# Editing an antibody Fv against flagellar hook protein FlgE

The surface this antibody covered on FlgE, the flagellar hook protein from Alphaproteobacteria, was a patch of strands and loops mixing nonpolar side chains, exposed backbone and scattered charges. All structures and binding effects here were computed from a model's assessment of the interface, with nothing measured.

Target sequence: MSAVDGIYTAYLTGVAGQGMAMFVFKDGKISGADVAGLVFSGSYNITNKKLIGEVVYQMPAGSTSITGASFDQHSDNIVVPLELPEIIDPTETYRINTPIGPLNAKFVKNTGFGETDAN

Starting Fv: VH: QVQLVQSGAEVKKPGSSVKVSCKASGGNPRKNAISWVRQAPGQGLEYLGWIAVYYKAKKYNEKFKGRVTITADKSTSTAYMELSSLRSEDTAVYYCARIEQDSPDGDGPLDYWGQGTMVTVSS VL: DVVMTQSPLSLPVTLGQPASISCRSSQSILEDDGTTDLYWFQQRPGQSPRRLIYKVSNRDSGVPDRFSGSGSGTDFTLKISRVEAEDVGVYYCMQDYYSPTTFGQGTKLEIK

Co-folded model of the target and the binder:
């Protein structure tokens, strides 16, 4: 069980707006959804005290991302690389560079999965 | 190693439309985004918008949103810019230039430019 | 829109002498992560623009070391330590932090 594993709320800011998503990091897998109903999936590894991974999602036809990018047609899989510290600081803002524009993110760990996290 | 090749010069009448193409080769196709920038004779550079070619995600400069349509064909790695309701003020060289998206330590936008496409609007 | 104001707009320089071009943004373009999306481009006569400097002070590959960039916040400078004949052209600054992307008006460098 990695120390990073848990349930996180992500607060996202782009040039065109703000968003909020929940992500589950468990056993090398990422799952999530945001308030607009977008569904996220992905994977991660811990390497050299960093979380290295990727998150995949799709944008519906007619939608606009908080990055300001718009889609006339339903998108193919959008692959977002992640590079975060192993221990995510909830007070830090992390820049997430996506193929459709950059975002800033804060992550709050709501809970872990182990007995050590169940204080 | 990235190359951007644009379609040839065009002469158009006022009120018509023009569609300029920009074919990208090299780089990571999933990361390539193409910006469109124009330059009227003797004038500076003006940004029109961009498109992530693979995902077809796009942005427009709001100044042009009613007249510019930017599209892409991911199978050929080609971006297109169409400008409608042409006026003499639209006479310019139209450039495409690349952004490599999702490169946090990357060089930033517009590192590679196409050769330019002269569009002349005259009666 | 963020206005990028260059000065001078015309810069006649004697060969071998230094040149300095100022670029001022209408508001700070310092990003939340401490970086600044300020870029410099050179357009030689009859050619497409070429990027010289990315993120304020980093030279692109193949750009001579006589070119340097500096600045922060709203005030930025491109310097050429010793102007050569091949440096003739128009120089543009650009910000890519606020939408839409905006360019300065250009500075025409000429050999006098």

Numbering is sequential along each chain. Binder residues are labelled heavy or light, and the rest are FlgE's. The parent means the best design so far.

## Heavy A57->V

Our calculations indicated that heavy A57->V strongly disfavored complex formation. The CDR-H2 alanine had rested against target F71 and I100, whereas valine gave no reliable pose. Although those neighbors are hydrophobic, there was probably too little room for a branched side chain.

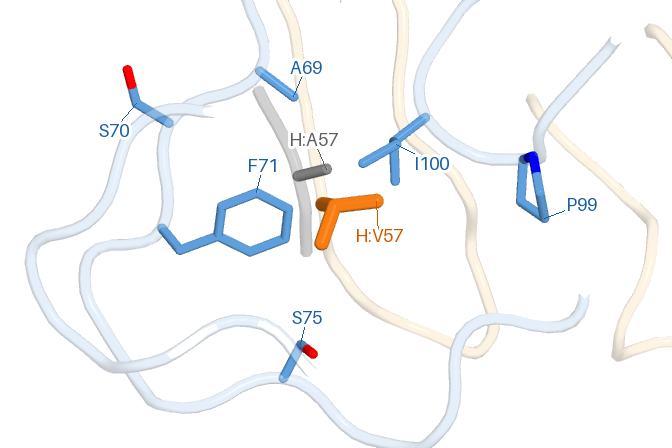
Heavy A57->V near target F71 and I100, with the old side chain gray, the new one orange and target residues blue. Here and below, any dashes link polar atoms that lie close in one sampled model; the text follows the consensus of the predictions, so the two can differ.

## Heavy K58->E + heavy D102->H

On this prediction, heavy K58->E + heavy D102->H would make binding weaker. The lysine had formed a salt bridge with target D72, and the CDR-H3 aspartate had lain against P81, T98 and P99. The candidate could not be placed confidently. Repulsion between glutamate and D72 was plausible, but neither edit was tested alone.

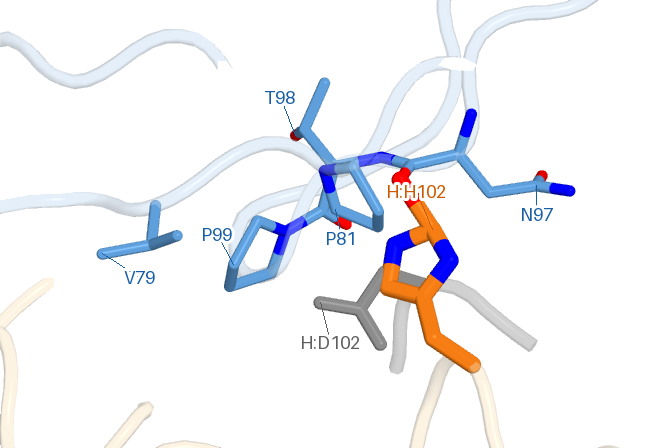
Heavy D102->H beside target P81, T98 and P99.

## Heavy D102->G

Owing to heavy D102->G, the predicted complex strengthened, and this candidate became the parent. Glycine traded the aspartate's contacts for a backbone hydrogen bond with target T98, while heavy Q101 gained one to the backbone of G101. Removing a charged side chain from beside two prolines may have let the loop settle more comfortably.

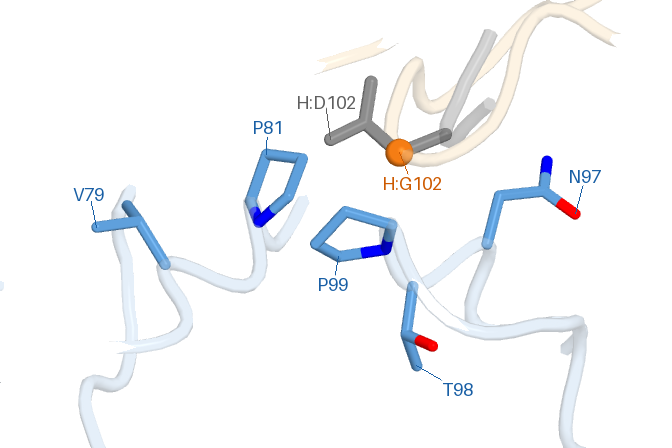
Heavy D102->G beside target P81, T98 and P99.

## Heavy G102->K + light D37->G

Our calculations indicated that heavy G102->K + light D37->G disfavored the complex. Lysine lost the backbone bond to target T98 and only grazed N97, while the CDR-L1 edit removed a salt bridge to R95. Either loss could have mattered.

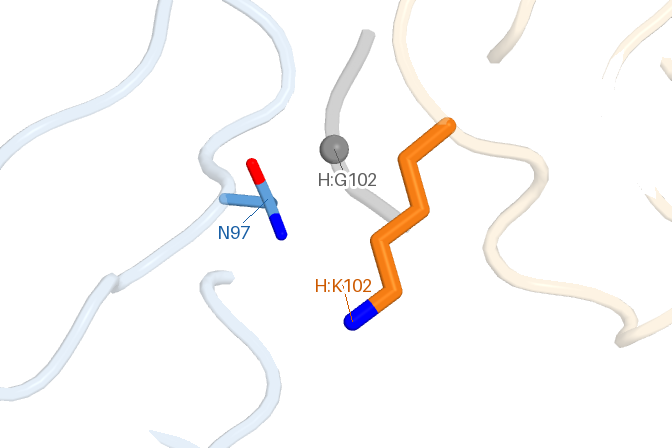
Heavy G102->K near target N97, with the parent overlaid on the new pose.

## Heavy Y54->H + heavy G102->R

As predicted here, heavy Y54->H + heavy G102->R would make binding much weaker. Histidine brushed target D76, much as the CDR-H2 tyrosine had. Arginine gave up the T98 bond for a faint contact with N97, and heavy Q101 lost its hold on P99 and G101. This suggested a disturbed CDR-H3, without excluding a cost from histidine.

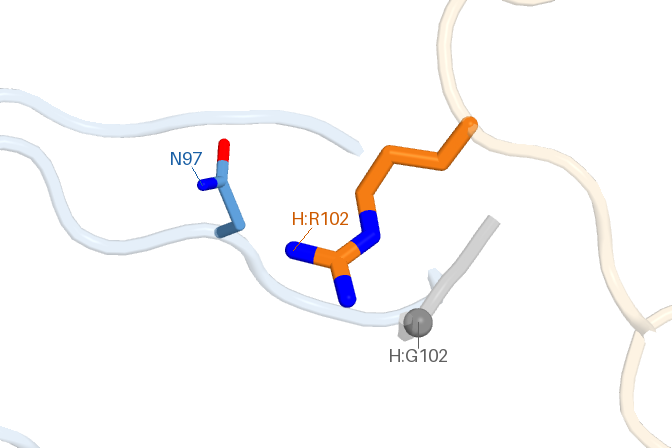
Heavy G102->R near target N97, with the parent overlaid on the new pose.

## Heavy A57->G + light I29->L

With heavy A57->G + light I29->L, the modelled complex strengthened greatly, and both edits were carried forward. Where alanine had pressed against target F71 and I100, glycine merely skimmed A69, S70 and F71. Light position 29, in CDR-L1, made no lasting contact before or after, although nearby light D33 gained contact with R95. Relief of crowding in CDR-H2 would fit the valine result, but the leucine may also have contributed.

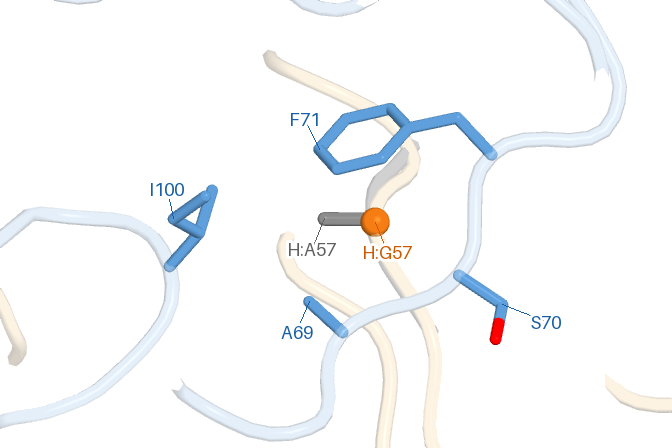
Heavy A57->G facing target A69, S70, F71 and I100.

## Light S99->Y

Our calculations indicated that light S99->Y was roughly neutral toward complex formation, so the parent stayed. Both serine and tyrosine at this CDR-L3 position scarcely reached target V15, and the ring apparently found little to engage.

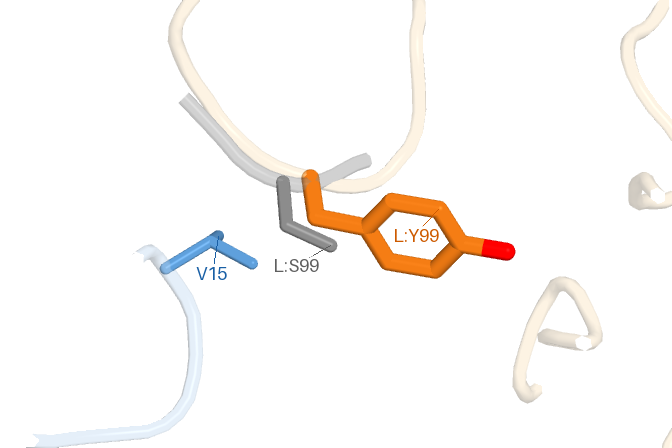
Light S99->Y near target V15.

## Heavy G57->D

On this prediction, heavy G57->D would make binding far weaker. Glycine's light contact with target A69, S70 and F71 gave way to an uncertain pose. Aspartate probably brought both bulk and a poorly solvated charge into a tight, largely nonpolar spot.

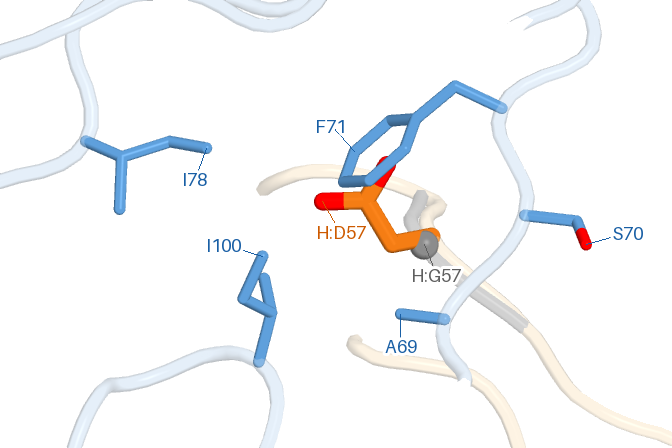
Heavy G57->D overlaid on the parent's pose, near target F71, I78 and I100.

## Heavy K58->H + heavy G102->N

Owing to heavy K58->H + heavy G102->N, the computed complex weakened sharply. Histidine kept the backbone pairing with target S70 but lost the D72 salt bridge. Asparagine retained the T98 bond, added one to the backbone of V79 and lay against P81, T98 and P99. The extra contacts did not rescue the pair, perhaps because the lost charge pairing or added bulk outweighed them.

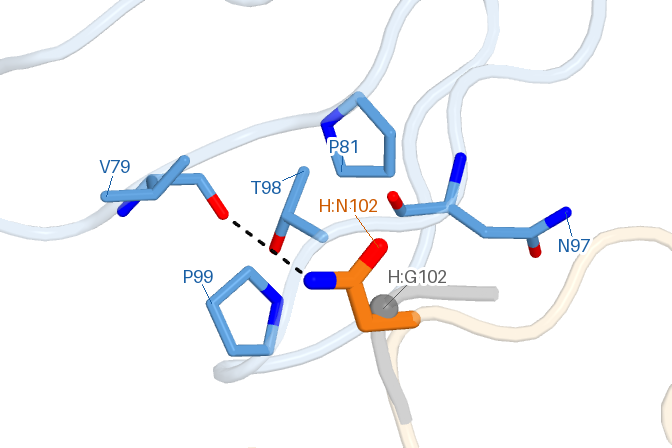
Heavy G102->N among target V79, P81, T98 and P99.

## Heavy Y54->W + heavy S103->F

Our calculations indicated that heavy Y54->W + heavy S103->F strongly disfavored binding. Tryptophan made only glancing contact with target D76, where tyrosine had sat snugly. In CDR-H3, phenylalanine lost the serine's backbone hydrogen bond to N97 and hardly touched that residue. Both larger side chains seemed to fit less well.

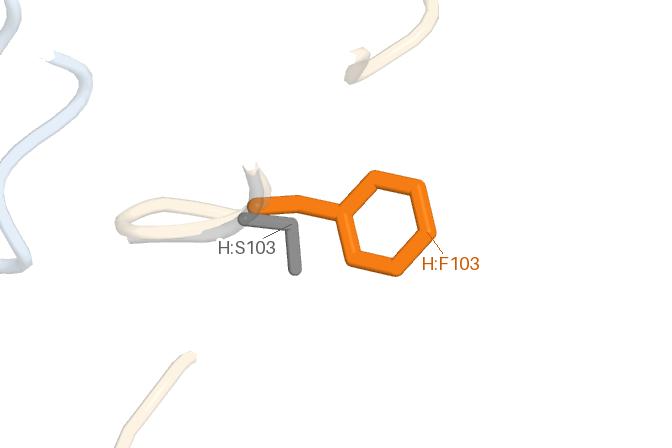
Heavy S103->F, with no target residue close enough to draw.

## Heavy G57->A + heavy G102->F

By this prediction, heavy G57->A + heavy G102->F would make binding much weaker. Alanine regained its contacts with target F71 and I100. Phenylalanine leaned on N97 instead of bonding to T98, and heavy Q101 came away from P99. The result fitted a preference for glycine at both sites, without showing which mattered more.

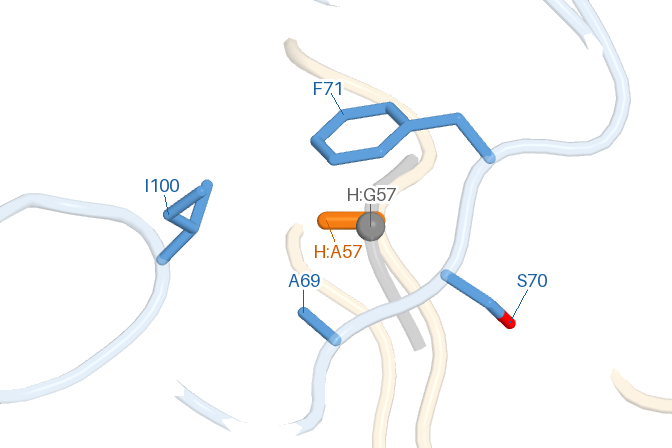
Heavy G57->A facing target A69, S70, F71 and I100.

## Heavy G57->R

Owing to heavy G57->R, the predicted complex weakened severely, and no dependable pose emerged. Glycine had fitted beside target A69, S70 and F71, where arginine likely could not. Since valine and aspartate had also fared badly, size looked like the shared problem.

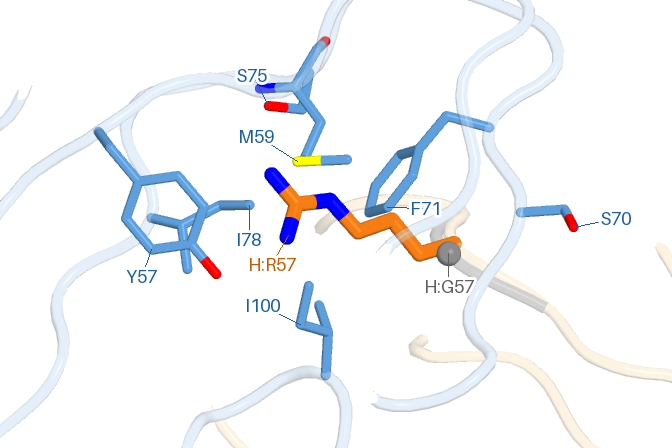
Heavy G57->R overlaid on the parent's pose, near target Y57, M59, F71, I78 and I100.

## Heavy W50->M + heavy Q101->S

Our calculations indicated that heavy W50->M + heavy Q101->S greatly disfavored complex formation. The CDR-H2 tryptophan had spanned target A69 and I100, whereas methionine held no steady contact. Serine still touched P99 but lacked the glutamine's hydrogen bond to its backbone. The smaller side chains presumably left this surface poorly covered.

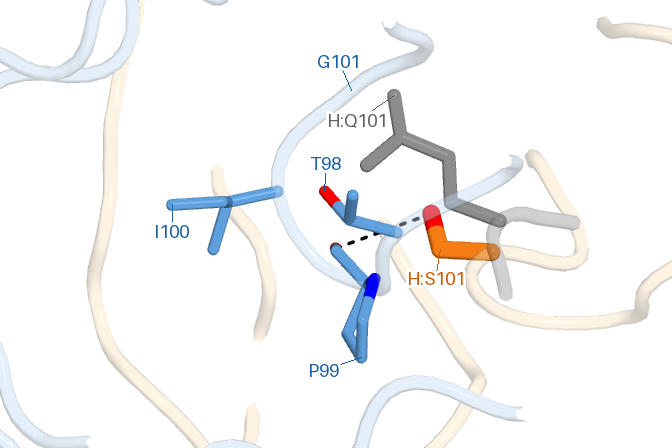
Heavy Q101->S beside target T98, P99, I100 and G101.

## Heavy K56->G + heavy Q101->W

On this prediction, heavy K56->G + heavy Q101->W would make binding stronger, and both edits were kept. In CDR-H2, glycine retained the lysine's faint contacts with target S70 and F71 but not Q73. Tryptophan exchanged the glutamine's hydrogen bond for broad contact across N97, P99, I100, G101 and P102. Aromatic rings stack well against proline and flat backbone, which may have offset the hydrogen bonds lost by heavy G102 and heavy S103, though neither edit was isolated.

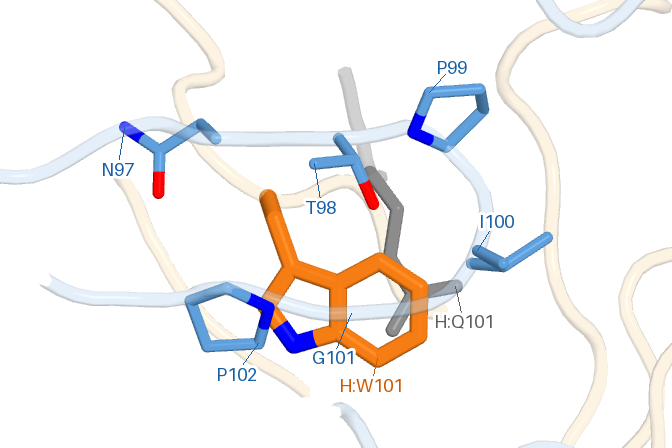
Heavy Q101->W against target N97 through P102.

## The resulting design and what FlgE wants

The best design carried heavy K56->G + heavy A57->G + heavy Q101->W + heavy D102->G + light I29->L, and its predicted interface was confident and far better than the starting one.

Final Fv: VH: QVQLVQSGAEVKKPGSSVKVSCKASGGNPRKNAISWVRQAPGQGLEYLGWIAVYYGGKKYNEKFKGRVTITADKSTSTAYMELSSLRSEDTAVYYCARIEWGSPDGDGPLDYWGQGTMVTVSS VL: DVVMTQSPLSLPVTLGQPASISCRSSQSLLEDDGTTDLYWFQQRPGQSPRRLIYKVSNRDSGVPDRFSGSGSGTDFTLKISRVEAEDVGVYYCMQDYYSPTTFGQGTKLEIK

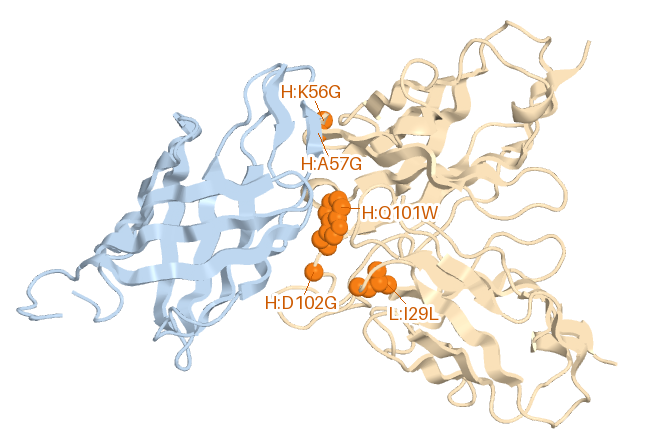
The final complex, with FlgE pale blue, the binder pale orange and side chains that differ from the start as orange spheres.

The predictions favored aromatic cover around target P99 and I100, supplied by heavy W50, heavy W101 and the unedited heavy Y55, with heavy Y54 against D76. Complementary charges surrounded that core: heavy K58 met D72 while pairing with the S70 backbone, heavy framework K74 met D76, and light E31 and light D37 met R95.

Glycine was favored at heavy positions 57 and 102, apparently because the binder approached closely there. The clearest thing to avoid was a larger side chain at heavy 57, whatever its charge. Paired edits also argued, less directly, against adding bulk at heavy 102 or 103, replacing heavy W50 or heavy Y54, and breaking the salt bridges to D72 and R95.